# Side-chain changes in a minibinder for L-rhamnose mutarotase

The target is L-rhamnose mutarotase from Corynebacterium.

Target sequence: MPNSTPNSFTHLVESAHSEQNSRQCFQLHVKPECIDEYVRAHQNVWPEMLNALTECGWRNYSLFLREEDGLVIGYFEADDVEEARRLMGQHPVNAKWQKEMAQYFVPGSPETPLPQYFRLT

Starting binder sequence: HEEEMEEEEKKLSLSDRQFLQDFVNQMELLEKILEKEEAGEEYDEELLEAAEDYAKIIVSQMSPPLAKFVKKNYGGYGGFSYLLAKLFQ

A model of the two together, with the target as the first chain:
């Protein structure tokens, strides 16, 4: 047996997971009838919400949308993704922003992390 | 009890475990605000209302397995018990 990592094919995703501390990709769903309004809300994000994201260490944050069914893919970078999420979730402005956004989400379709399996360095 | 909870938590999906952490973080924020209210200290009433509304959003988006886990493992515990009863109305 080769002297590579233990069971190399099993570890491909685990190797990508070790790099996820600084990056996160996630998905969620917006109600199809609300897509236009959801997009417009993100063209007019409150200045204080933008500041909160930066204060909480979120960088290169992008949202992508599949119009057919309201699938949203989010991606961001941080020094420590778990800490950045914790800080953002406890930020006062985030609570107000999430209250405004709640009307657009498909019930029972939670934000779901997607593991990285490839990154070009 | 903690050993049993940790074993049940491992059965949750990766998404549910991350969402659980978001929920717990939000509950800790609410607990801190409510402690000020009970002590008669100044607190931001608008922030409390928004934080409660966000916690309700989190609860409404929980998967059925996660909601069951939370009700079982946090539902009878002190201050969390009170907040959970309010949030799961």

All structures here are predictions, and each effect on binding is computed from the modelled interface, not measured.

## The face toward the target's helices

The first variant carries A51L in the binder's third helix, and the calculation disfavors it. Ala51 only grazes target Ala95, and with leucine there the model cannot place the binder reliably. The larger side chain may lack room so close to the target helix. The starting design remains the parent sequence, on which the next change is made.

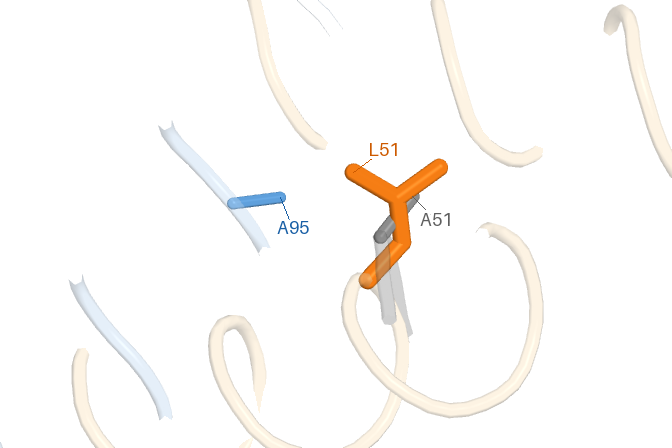
A51L beside target Ala95, with the old side chain in gray, the new one in orange and the target in blue. The close-ups each come from a single predicted structure, whose polar contacts are dashed; a bond that most other predictions lack is treated as absent in the text.

Q26I, in the second helix, makes the binder far more likely to bind, by the model. Gln26 lightly touches target Gly89, and Ile26 brushes both Gly89 and Ala95. Nearby, binder Glu28 now rests against target Gln90, and binder Leu29 against target Pro92. The direct contacts seem too light to explain so large a gain, so the nonpolar side chain may help by settling this stretch of helix. The variant becomes the parent sequence.

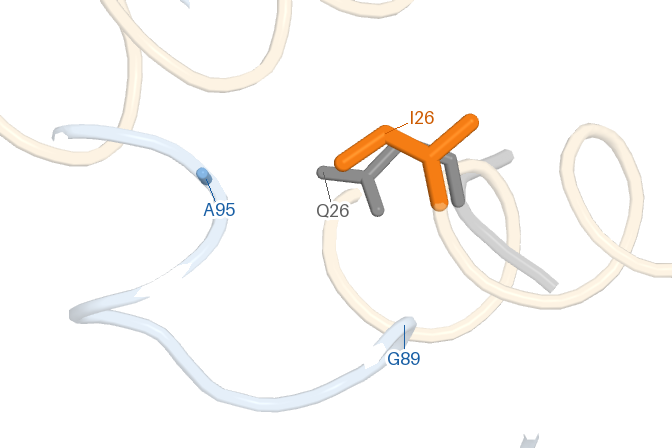
Q26I with target Gly89 and Ala95.

Shortening a nearby acid with E28D is expected to hurt. Both Glu28 and Asp28 lie against target Gln90 and hydrogen-bond to it, so the contacts do not explain the result. Aspartate's weaker tendency to form helices is one possible cause. Glu28 stays.

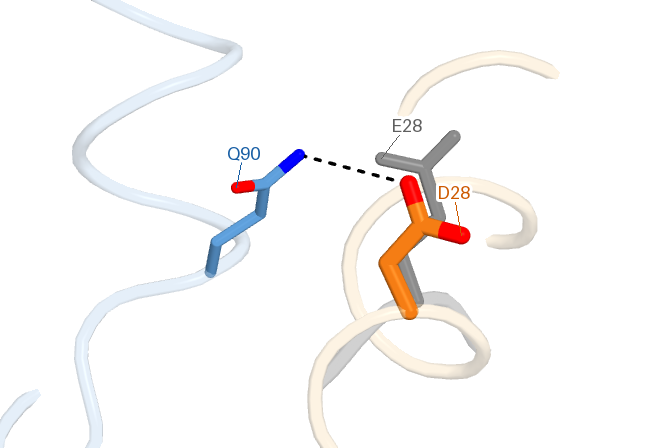
E28D with target Gln90.

## Between the target's helices and its 107–113 loop

The combination of F19R, I26Q and Q61E is strongly disfavored by the calculation. Binder positions 19 and 61 still touch target Pro110, while Arg19 and Gln26 gain hydrogen bonds to the target backbone at Glu111 and Gly89, respectively. However, binder Leu29 leaves target Gln90 and Pro92, and binder Asn25 leaves target Arg86. Giving up Ile26 probably contributes, though the other changes may share the cost. None is kept.

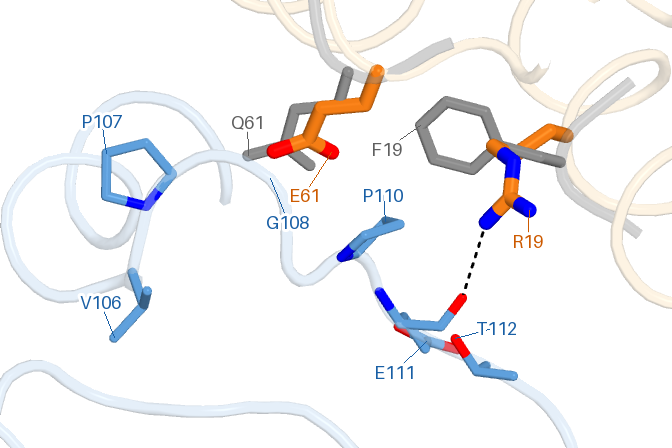
Q61E and F19R near target Pro107, Gly108, Pro110 and Glu111.

A variant with N25A, L29M and Q61N is less likely to bind, by the model. Met29 adds contact with target His91, and Asn61 trades contact with target Pro110 for a hydrogen bond to the Gly108 backbone. The small Ala25 no longer reaches target Arg86, and binder Glu28 loses its packing against target Gln90. The gains apparently fail to cover the losses, and the parent sequence stands.

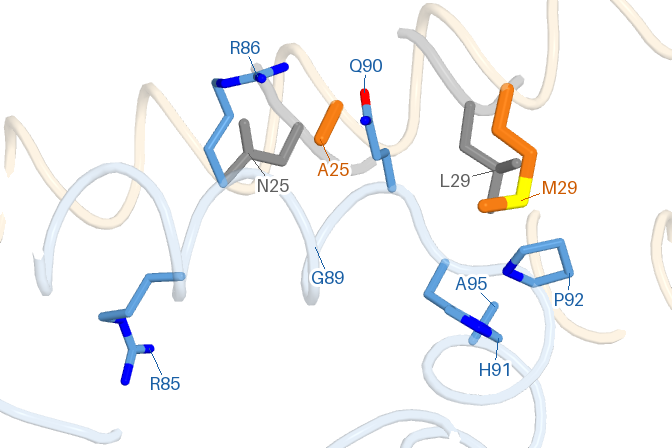
L29M and N25A with target Arg86, Gly89, Gln90, His91 and Pro92.

## Around target Arg85

Q21E is expected to make little difference. Gln21 has no lasting contact with the target, whereas Glu21 forms a salt bridge with target Arg85. On the third helix, though, binder Glu49 loses its salt bridge to target Lys99, and binder Ala50 loses contact with the same lysine. These effects may cancel, and the change is not carried forward.

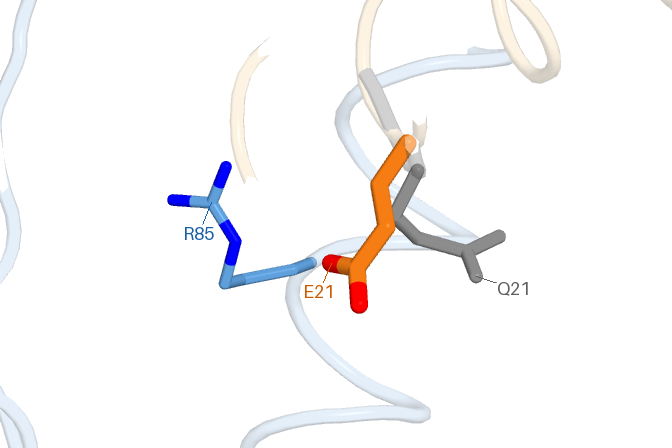
Q21E with target Arg85.

Together, Q18F, N25E and I26E leave the binder far less likely to bind, by the model. In the parent sequence, Gln18 hydrogen-bonds to target Gln24 and lies against Arg85 and Pro113, while binder Asn25 covers target Arg86, Gly89 and Gln90. The variant has no dependable predicted pose, so the damage cannot be traced to any one change. It is dropped.

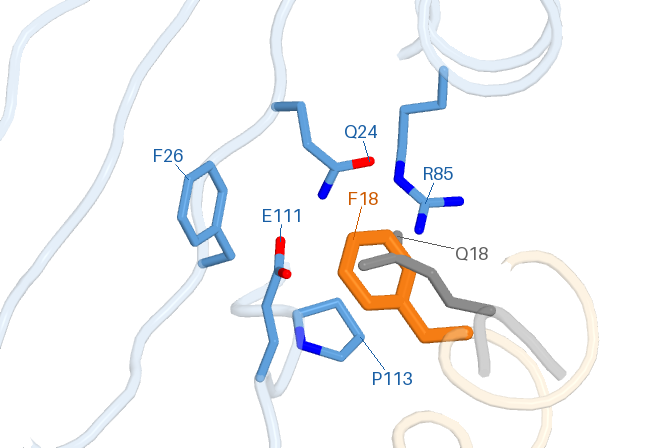
Q18F among target Gln24, Phe26, Arg85, Glu111 and Pro113.

The calculation strongly disfavors D22Y. Asp22 makes a salt bridge with target Arg85, and with tyrosine in its place the model finds no convincing complex. The lost charge, the added bulk or both could be responsible. The parent sequence keeps Asp22.

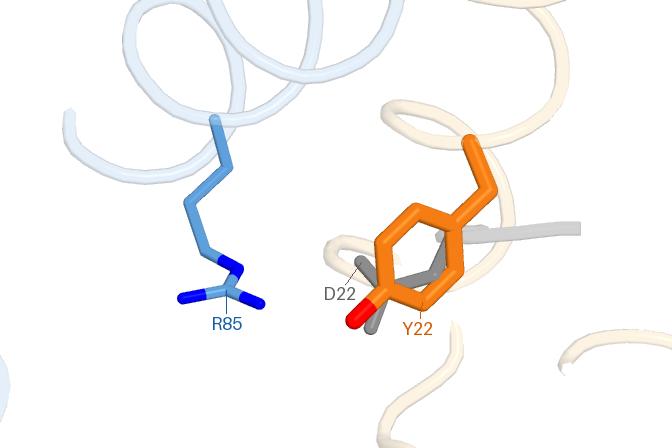
D22Y near target Arg85, with the variant laid onto the pose of the parent sequence.

Combining Q18R, I26V and A50L is expected to hurt badly. The binder's placement becomes uncertain, leaving no new contacts to read. Arg18 would put a positive charge beside target Arg85, and Leu50 would add bulk where binder Ala50 fits against target Lys96 and Lys99. Either could matter, as could trimming Ile26, and all are discarded.

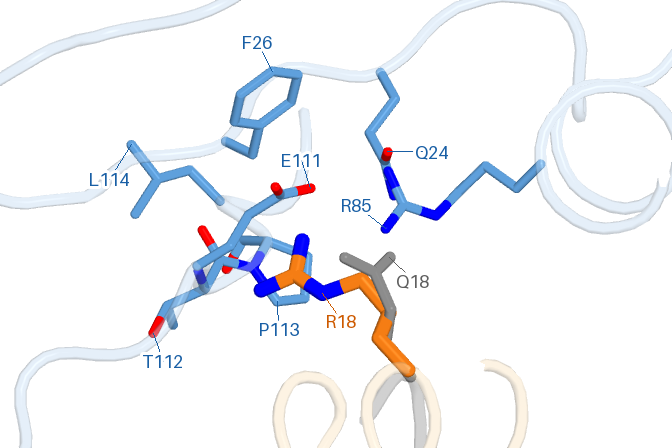
Q18R laid onto the pose of the parent sequence, near target Gln24, Arg85, Glu111 and Pro113.

With Q18D alone, the model finds binding far less likely. Asp18 still touches target Pro113, and its backbone hydrogen-bonds to target Arg85, but the glutamine's bond to target Gln24 and its packing against Arg85 are gone. An acid near an arginine can look attractive, yet this one is probably too short to fill the site. Gln18 is retained.

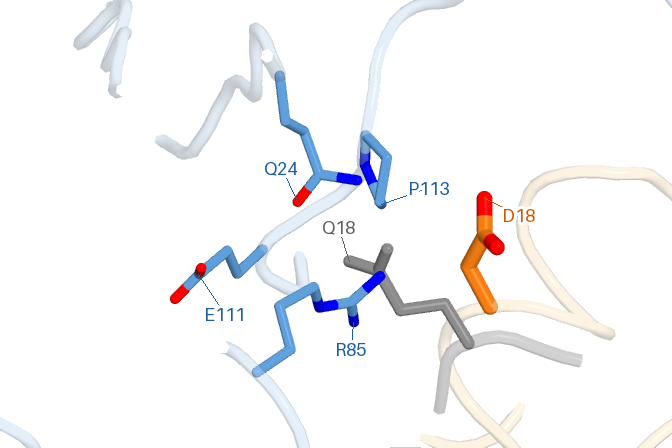
Q18D with target Gln24, Arg85, Glu111 and Pro113.

## The surface around target Pro113

L14W, near the start of the second helix, is heavily disfavored by the calculation. Leu14 sits against target Pro113 and Pro115, and Trp14 extends that contact to target Thr10 and Leu114. Meanwhile, binder Gln18 loses its bond to target Gln24 and exchanges packing against Arg85 for a hydrogen bond, and binder Asn25 slips off target Gln90. The big ring may gain its own contacts by displacing the rest of the helix. Leu14 stays.

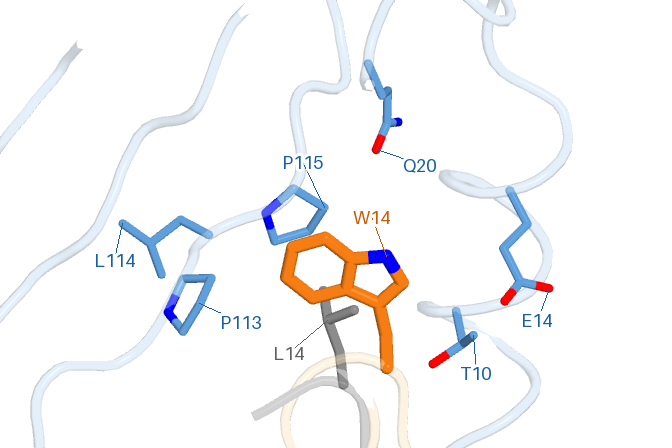
L14W with target Thr10, Pro113, Leu114 and Pro115.

The variant carrying Q18Y, Q61D and A85P is favored by the calculation. Tyr18 keeps the glutamine's contact with target Arg85 and Pro113, spreads onto Gln24, Glu111 and Thr112, and hydrogen-bonds to Arg85 and Glu111. A broad ring with a polar tip plausibly suits this mix of proline and charged side chains. Binder Asp61 stays on target Pro110 and adds a hydrogen bond to the Gly108 backbone, while binder Pro85, in the fifth helix, makes no stable target contact. The share of each is unknown, and all three enter the parent sequence.

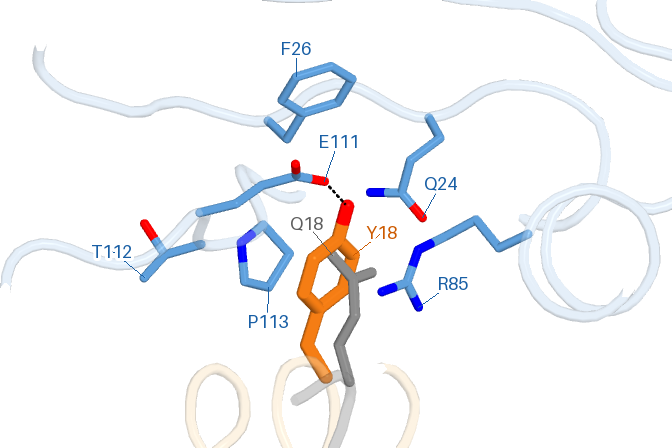
Q18Y among target Gln24, Arg85, Glu111, Thr112 and Pro113.

R17M lowers the modelled likelihood of binding. Arg17 only skims target Thr10, and Met17 has no steady partner, but the effects spread. Binder Leu14 loses target Pro115, binder Tyr18 loses its hydrogen bond to target Glu111, and binder Asp22 ends up near the like charge of Glu111. Arg17 may help position the helix despite its light contact, and it is kept.

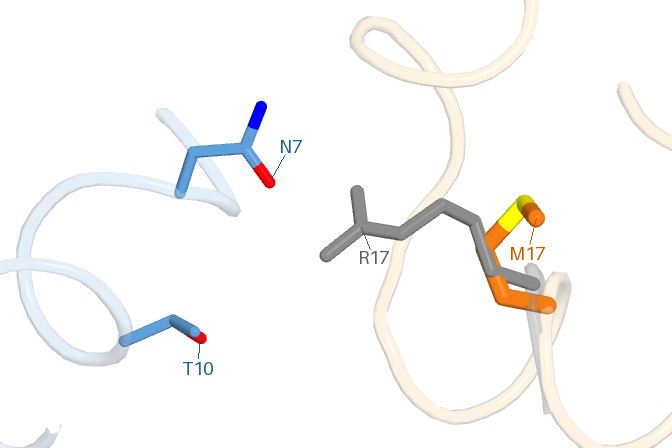
R17M with target Asn7 and Thr10.

L12Q, L14M and K32E together are expected to hurt a great deal. Binder position 12, in a loop, has no steady contact before or after, and position 32 gives up only a faint touch on target Gln90. Met14, however, loses the leucine's hold on target Pro113 and Pro115, and binder Ser15 comes away from target Thr112. This points to position 14 without isolating it. The parent sequence is unchanged.

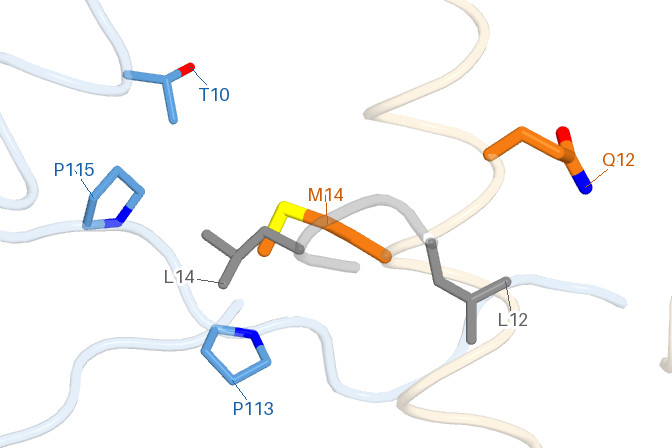
L14M and L12Q with target Thr10, Pro113 and Pro115.

## The patch spanning target Arg85 and Glu111

A variant with Y18E, I26Q and G78K is far less likely to bind, by the model. No reliable pose emerges. It removes the tyrosine's broad contact and reverses the helpful change at position 26, while binder Gly78 lies in a loop with no steady target contact. The effects cannot be separated, and the variant is set aside.

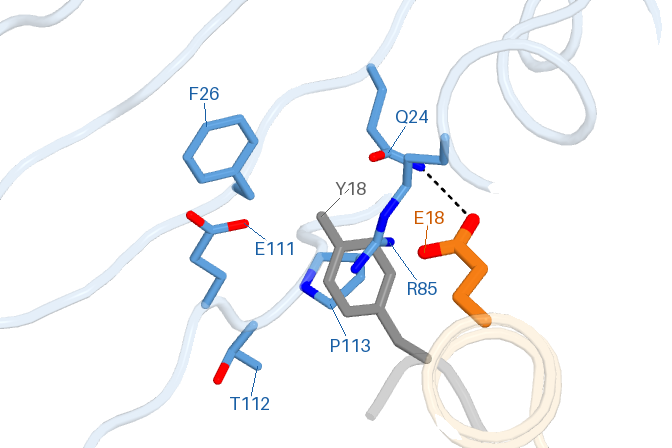
Y18E with target Gln24, Arg85, Glu111 and Pro113.

The set S15E, Y18Q and N25A is strongly disfavored by the calculation. Glu15 touches target Thr112 as the serine does. Gln18 keeps contact with target Arg85 and Pro113 but none of the tyrosine's hydrogen bonds, and Ala25 gives up target Arg86 and a hydrogen bond to Gln90. Thinner contact at both sites is a likely cause, and the changes are not kept.

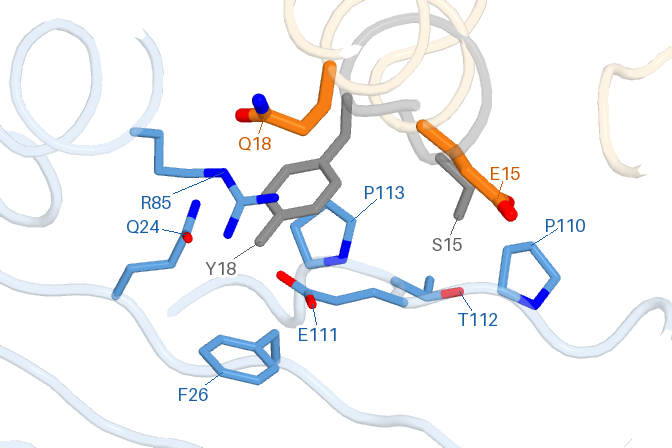
Y18Q and S15E near target Arg85, Glu111, Thr112 and Pro113.

Making Y18M, E49Q and D53T at once is expected to hurt. Met18 covers much of the tyrosine's surface, including target Arg85, Glu111, Thr112 and Pro113, without its hydrogen bonds. On the third helix, Gln49 loses a light contact with target Lys99, and Thr53 touches that lysine but cannot replace the salt bridge from Asp53. Packing alone seems a poor substitute for these polar pairings. The parent sequence carries on.

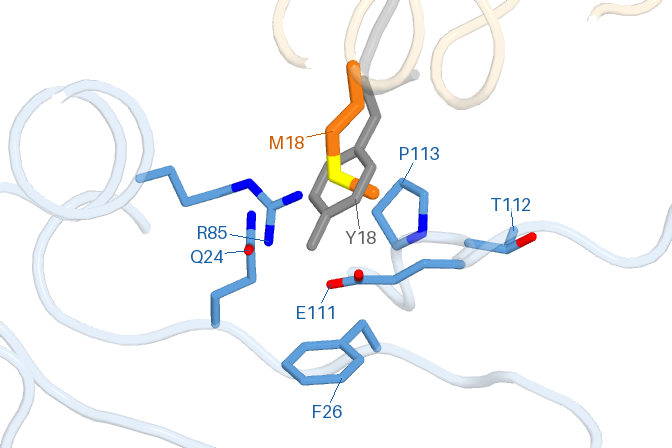
Y18M with target Arg85, Glu111, Thr112 and Pro113.

With F19L, Q21E and D22Q, the binder is more likely to bind, by the model. Leu19 rests on target Pro110 as Phe19 does. The salt bridge to target Arg85 passes from Asp22 to Glu21, and the neutral Gln22 just brushes target Glu111. Binder Glu46 gains contact with target Lys96, although binder Tyr18 loses its hydrogen bonding to Arg85 and its contact with target Gln24. Since Q21E alone makes little difference in an earlier parent sequence, the benefit may come from pairing with Arg85 while removing an acid near Glu111, though F19L could also contribute. All three changes are kept.

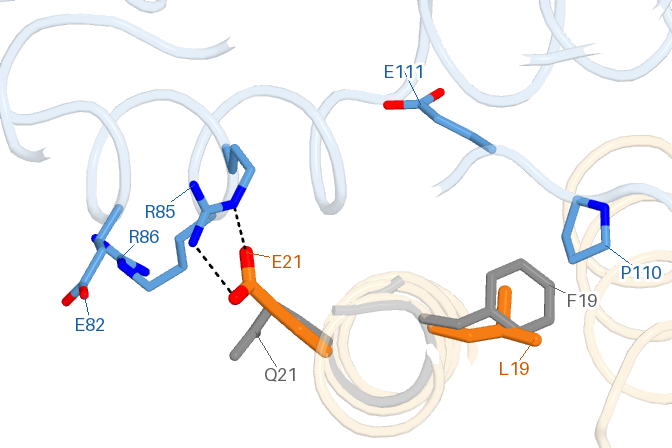
Q21E and F19L with target Glu82, Arg85, Arg86, Pro110 and Glu111.

## The whole interface

This last variant is the best design overall, and the model rates it far more likely to bind than the start. It carries Q18Y, F19L, Q21E, D22Q, Q26I, Q61D and A85P.

Final binder sequence: HEEEMEEEEKKLSLSDRYLLEQFVNIMELLEKILEKEEAGEEYDEELLEAAEDYAKIIVSDMSPPLAKFVKKNYGGYGGFSYLLPKLFQ

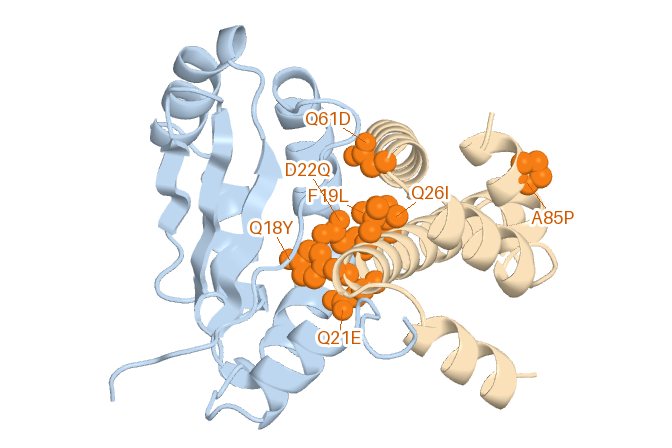
The final complex, with the target in pale blue, the binder in pale orange and the side chains that differ from the start as orange spheres.

The predictions favor a binder whose second helix runs from the target's Pro113 and Pro115, past Arg85, to Gln90 and Pro92. Along that helix they favor leucine at 14 against the prolines, and isoleucine at 26, the only change that helps when made alone. The best designs have tyrosine at 18, which offers both broad packing and hydrogen bonding. They also keep an acid within reach of target Arg85, in the final design at 21 with a neutral residue at 22. Binder Asn25, Glu28 and Leu29 surround target Gln90, Leu19 gives target Pro110 a nonpolar partner, and arginine is preferred to methionine at 17.

On the third helix, the favored designs keep small alanines at 50 and 51 and turn acids such as Asp53 toward target Lys99. Asp44, in the preceding loop, pairs with target Lys96, and binder Asp61 reaches the target backbone at Gly108.

The predictions argue against added bulk at binder positions 14, 22 and 51, against aspartate at 18 or 28, and against returning to glutamine at 26. They also tend to disfavor changes that gain a local contact while loosening the neighbors along the helix.